# A Minibinder for a Bacteroides Transcriptional Regulator

The target was a putative transcriptional regulator from Bacteroides thetaiotaomicron, possibly a single domain of the protein.

Target sequence: MKDSTLQKLIDDLQQAVHTFFCTIDTGYVYPDEISGINHDIYSQINKLYDRQEEVMTTDQEAALCLALLMGYSVSMYANPEDEEKRKSVLVHSHRVLNSLPSSSLKHQLQDQLLKME

The site comprised mainly two stretches of helix and loop, Phe20 to Ser35 and Tyr72 to Ala78, with Glu83, Arg86 and Met116 alongside. A 92-residue minibinder met it with two helices and a loop.

Starting binder: GPSIFREVIRFLIEESPSPLRFLVKELMKEFISERKKAFPGKPIVDTEDVLEGLIELLEKVLEAAEEAGASEEFKERLESLKEKAEEKKEEQ

Backbone model:
């Protein structure tokens, strides 16, 4: 079964971004290590992006947007297609934000959007 | 303590304005790729050669920021990081 759940993909991408920053912040940084972590983030972005239509709730949709924005924020891999995908997620994130009640998730998404604009 | 590389990379990822984002990421990739090629198995720490490479990277970003009309605040922080790297290099 190829099926990591959509929620697992969301959580894994957020965790990978935190690992990237922890690696930068807390130890010696080896070029191969930071490059590998960053490339893995790019792979996870693409996996999650391709499964966006599987969201089941507004909260999951918001968490998915947040994870993708976090990933795009730190990924060093890019081509013209990636920039269009990133812009699409920014638009999607603003729409989702309008439908969210006040919550930690809403604040996290707001904060991430502010960092990227 | 935190290396200059860590400060530079975190700043560039978190604070670069949208028009510069692609250039900044390409410059960071080039820096990391050069370290992989020239010094495999060595960590990125505040040696003279690493600090020189970071200064060059920051100068390129600063030049692009001037051309793009980036805020004075962003440019001042770039200069501050560059001065920090230069100061650290002299401590070597």

All structures and binding effects here were computed, not measured. Each mutant was made from the current lead, the best design so far, and replaced it only if predicted to be better.

## The binder's second helix and loop

For predicted binding, F22L with E26V was beneficial, and this mutant became the current lead. In helix 2, Leu22 kept the phenylalanine's contact with target Ala78 and also reached Glu83, while Val26 grazed Ala78 where the glutamate had grazed Met76. Binder Arg21 left target Glu83 and Arg86 to hydrogen-bond with the Met116 backbone, and binder Lys25 exchanged a hydrogen bond to Ser73 for packing against Ala78. Compact nonpolar groups may have suited the surface around Ala78, though neither edit was tested alone.

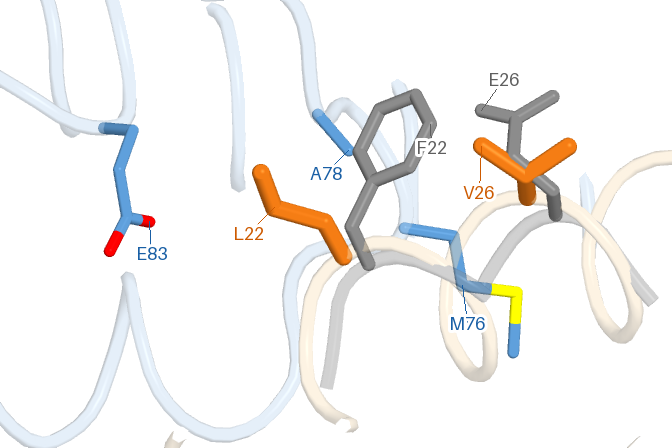
F22L and E26V near target Met76, Ala78 and Glu83, with old side chains gray, new ones orange and target residues blue. These views use one predicted model apiece and draw its polar contacts as dashes; the text goes by what most predictions agree on, which may be fewer bonds.

I32T appeared highly detrimental to modelled binding. Ile32, in helix 2, had rested against target Pro31, Ile34 and Met76, and the mutant could not be placed reliably. Threonine is shorter and carries a hydroxyl, probably a poor match for three nonpolar neighbours.

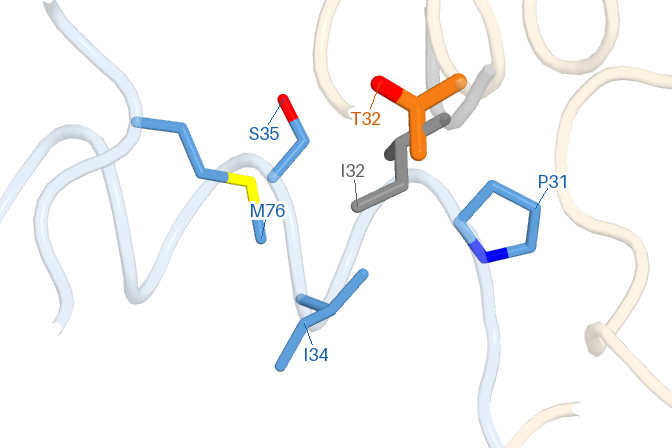
I32T laid onto the earlier pose, with target Pro31, Ile34, Ser35 and Met76.

With K36E and K42E, the binder was expected to bind much as before, and neither edit was kept. Glu36 in helix 2 lay against target Asp32 as the lysine had, and loop position 42 still only brushed Tyr30 and Pro31. Neither lysine had formed a salt bridge with the target, which may explain why charge reversal was tolerated.

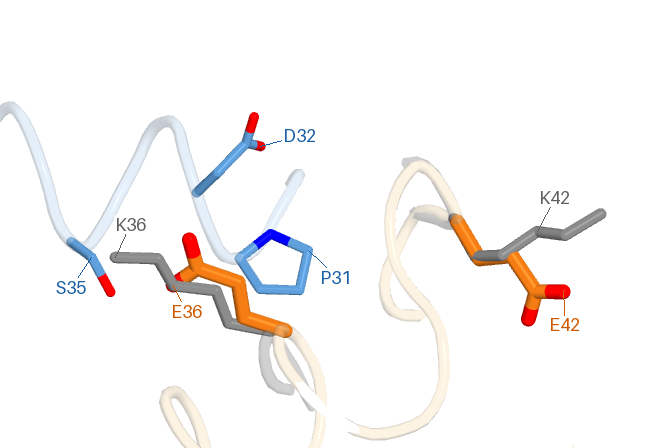
K36E and K42E with target Pro31, Asp32 and Ser35.

For predicted binding, M28I with V45T was harmful. Ile28 in helix 2 still met target Met76, and Thr45 in the loop still met Tyr28, but binder Arg21 swung from Met116 back to Glu83 and Arg86, and Lys25 lost Ala78. Either a branched side chain in the helix or a hydroxyl against the tyrosine ring could have been responsible.

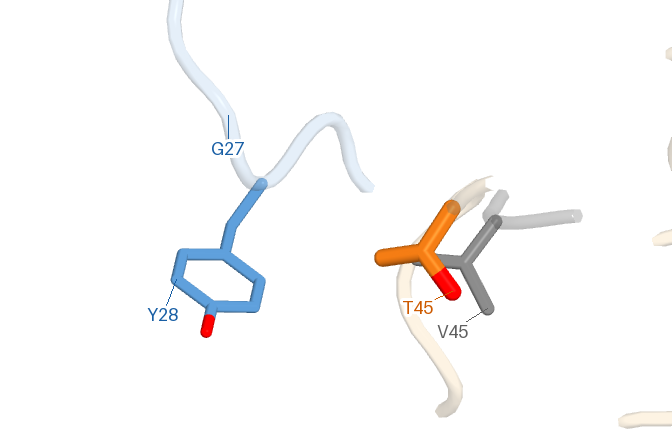
V45T beside target Gly27 and Tyr28.

K25Y appeared strongly detrimental in the model. Lys25, in helix 2, had hydrogen-bonded to the backbone of target Tyr72 and Ser75 while lying along Met76 and Ala78. Tyrosine lost those bonds and settled against Ile34 and Met76, shifting the whole binder. A flexible chain tipped with an ammonium group can reach backbone carbonyls in a way that a rigid ring presumably could not.

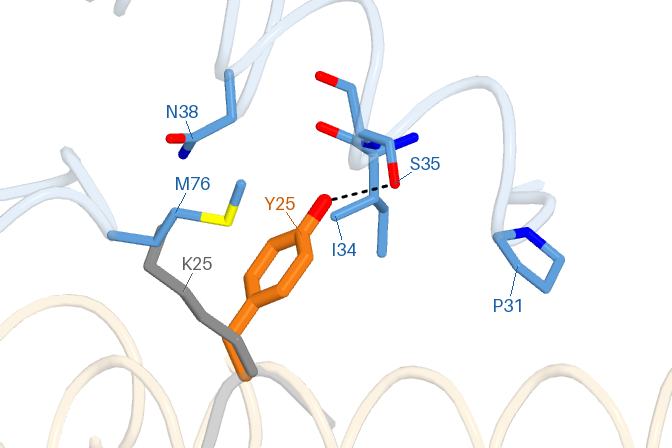
K25Y, with the old binder laid onto the new pose, among target Pro31, Ile34, Ser35, Asn38 and Met76.

## The first helix and other parts of the binding face

With I9T and R35H, the binder was predicted to bind far less avidly. Thr9 in helix 1 sat against target Ile24, which the isoleucine had only skimmed, and His35 in helix 2 retained Pro31. Elsewhere, binder Arg21 and Leu22 lost their packing against Met116 and Glu83, respectively. These modest changes did not explain so large a decline.

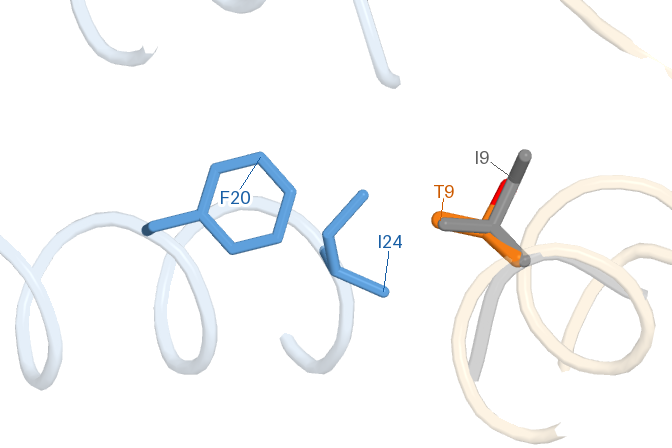
I9T beside target Phe20 and Ile24.

For modelled binding, E14D with K42Y was beneficial, and the mutant became the current lead. Asp14 in helix 1 remained at the fringe of target Phe21 and no longer brushed Lys115, while Tyr42, like the lysine, made only glancing contact with Tyr30 and Pro31. Binder Ile9 now nestled against Ile24. The gain may have been indirect, since the edited residues' own contacts offered little explanation.

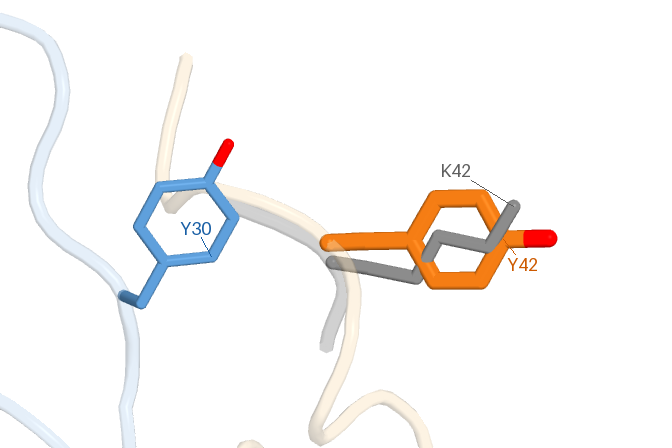
K42Y beside target Tyr30.

I13F with M28W appeared very detrimental to predicted binding. Phe13 in helix 1 kept target Phe20 and Phe21 and added Val74, and Trp28 stayed on Met76. However, binder Arg6 lost its salt bridge to Asp25, and Lys25 lost contact with Met76. Crowding by one or both larger rings was a plausible cause.

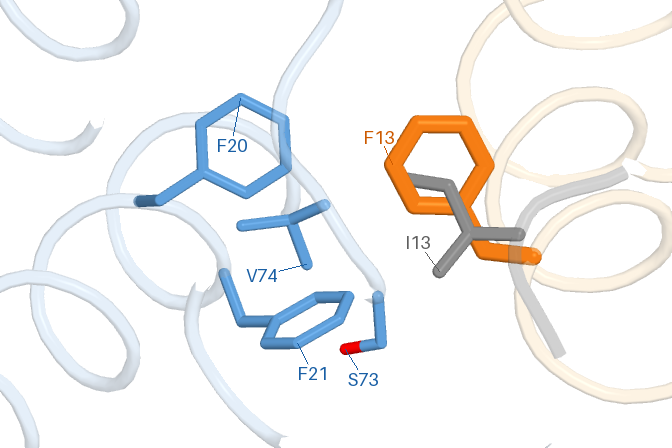
I13F among target Phe20, Phe21, Ser73 and Val74.

With F5D and P40H, the binder was expected to bind far less avidly, and no dependable complex emerged. Phe5 in helix 1 had covered target Val29, whereas Pro40 in the loop had scarcely reached Tyr30 and Asp32. A carboxylate is ill suited to covering valine, although losing the proline might also have altered the loop.

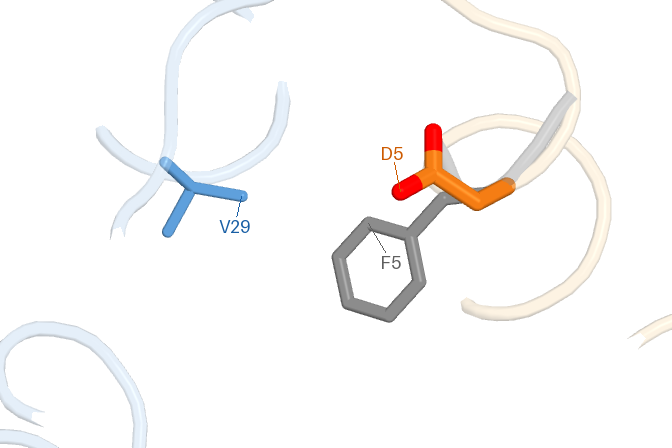
F5D laid onto the earlier pose, beside target Val29.

## The binder's arginines and their surroundings

For predicted binding, R21L with K25R was harmful. In helix 2, Leu21 removed a positive charge close to target Arg86 but hardly reached that residue. Arg25 preserved the lysine's contacts and added a hydrogen bond to the Ser73 backbone, while binder Ile9 slipped off Ile24. Less repulsion and an extra bond would ordinarily help, so the contacts left the decline largely unexplained.

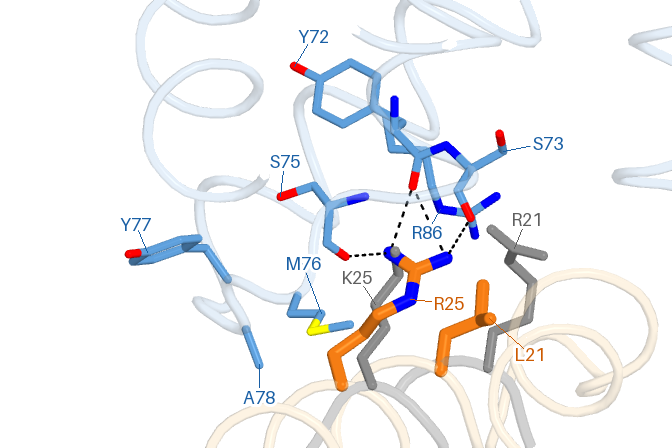
K25R and R21L with target Tyr72, Ser73, Ser75, Met76, Tyr77, Ala78 and Arg86.

F5M with R6Y appeared severely detrimental in the model, which found no convincing placement for the mutant. In helix 1, Phe5 had covered target Val29, and Arg6 had lain across Ile24 and formed a salt bridge with Asp25. Methionine lacks the broad ring and tyrosine the charge, and either loss may have mattered.

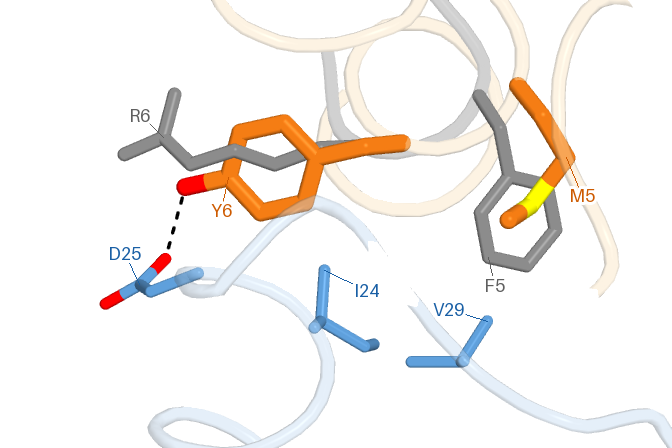
R6Y and F5M with target Ile24, Asp25 and Val29.

With R10Y and P43D, the binder was predicted to bind far less avidly, and its position was again uncertain. Arg10 in helix 1 had contacted target Phe21 and Ile24 and paired with Asp25, while Pro43 in the loop had rested on Tyr28 and Tyr30. This mutant gave up both a salt bridge and a nonpolar ring, and by itself could not distinguish their effects.

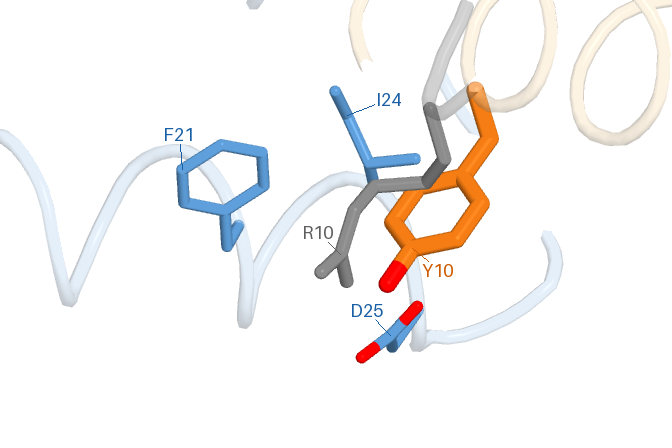
R10Y with target Phe21, Ile24 and Asp25.

## Around the target's aromatic residues

For modelled binding, I13Y was inconsequential, and it was not kept. Tyrosine retained target Phe20 and Phe21, extended to Val74 and Met76, and hydrogen-bonded to the Val74 backbone, yet these additions brought no clear gain. A ring evidently fitted here, which made Trp28 the likelier, though unproven, source of trouble in the I13F and M28W mutant.

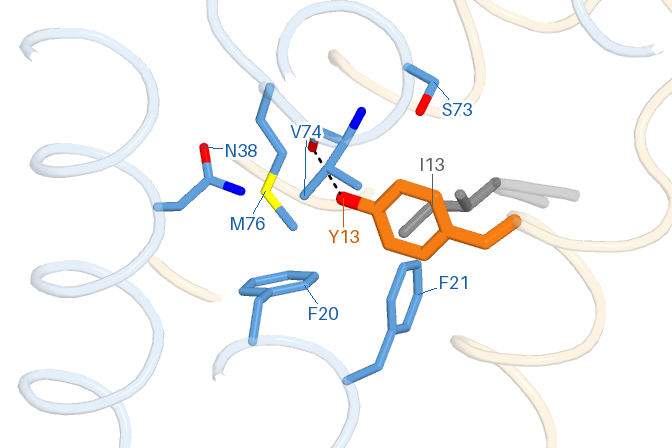
I13Y among target Phe20, Phe21, Asn38, Ser73, Val74 and Met76.

R10Y alone appeared beneficial to predicted binding, and this mutant became the current lead. Tyr10 kept the contacts with target Phe21 and Ile24 and replaced the salt bridge to Asp25 with a hydrogen bond. Its ring probably suited the nonpolar pair while its hydroxyl satisfied the acid. This result implicated P43D in the earlier double mutant's decline.

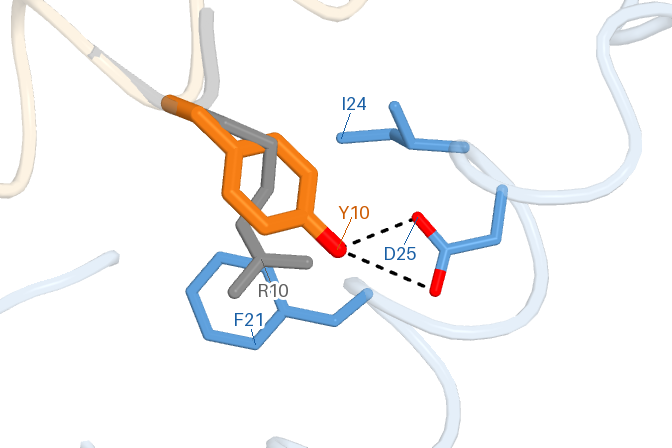
R10Y beside target Phe21, Ile24 and Asp25.

With F5N and P43L, the binder was expected to bind far less avidly, and it could not be positioned with confidence. Asparagine put a small polar group where Phe5 had covered target Val29. Leucine lacked the proline ring that had met Tyr28 and Tyr30 and may have shaped the loop for binder Ile44 to hydrogen-bond with the Val29 backbone. Either edit could have been the cause.

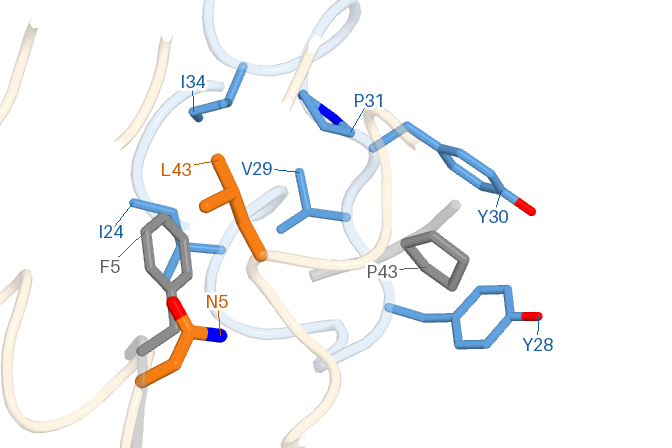
P43L and F5N laid onto the earlier pose, with target Ile24, Tyr28, Val29, Tyr30, Pro31 and Ile34.

For predicted binding, K36E alone was inconsequential, and it was not kept. Glutamate lost the lysine's contact with target Pro31, stayed against Asp32 and formed a hydrogen bond to Ser35. As in the earlier pairing with K42E, this position seemed tolerant of either charge.

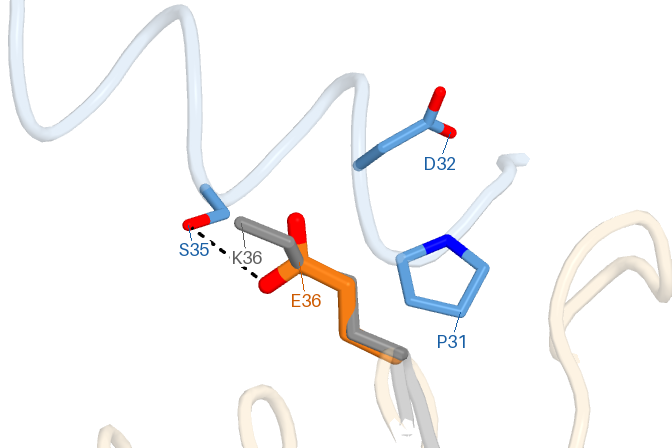
K36E with target Pro31, Asp32 and Ser35.

## The interface as a whole

The best design carried R10Y, E14D, F22L, E26V and K42Y. Its interface was modelled with confidence, and it was predicted to bind far better than the starting binder.

Final binder: GPSIFREVIYFLIDESPSPLRLLVKVLMKEFISERKKAFPGYPIVDTEDVLEGLIELLEKVLEAAEEAGASEEFKERLESLKEKAEEKKEEQ

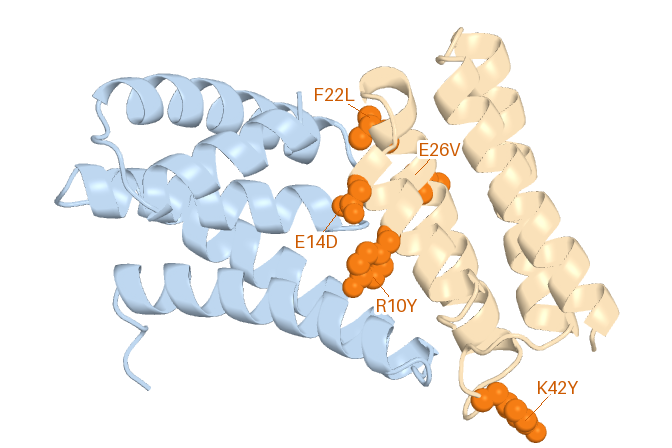
The final complex, with the target pale blue, the binder pale orange and side chains that differ from the start as orange spheres.

On helix 1, the predictions favored nonpolar cover for target Phe20, Phe21, Ile24 and Val29, supplied by binder Phe5, Ile9, Tyr10 and either isoleucine or tyrosine at position 13. Arg6 and the Tyr10 hydroxyl engaged target Asp25. On helix 2, they favored a slender hydrogen-bond donor, Lys25, facing the backbone of target Tyr72 and Ser75, with nonpolar Met28 and Ile32 against Met76. Leu22 and Val26, adopted together, suited the surface near Ala78. In the loop, binder Pro43, Ile44 and Val45 lay along target Tyr28 to Pro31.

The clearest things to avoid, according to the predictions, were polar threonine at binder position 32, bulky tyrosine at 25 and, by inference, aspartate at 43. Every mutant that replaced Phe5, Met28 or Pro43 fared worse, although each carried a second edit. Position 36 accepted either charge, and extra contacts alone did not guarantee stronger predicted binding.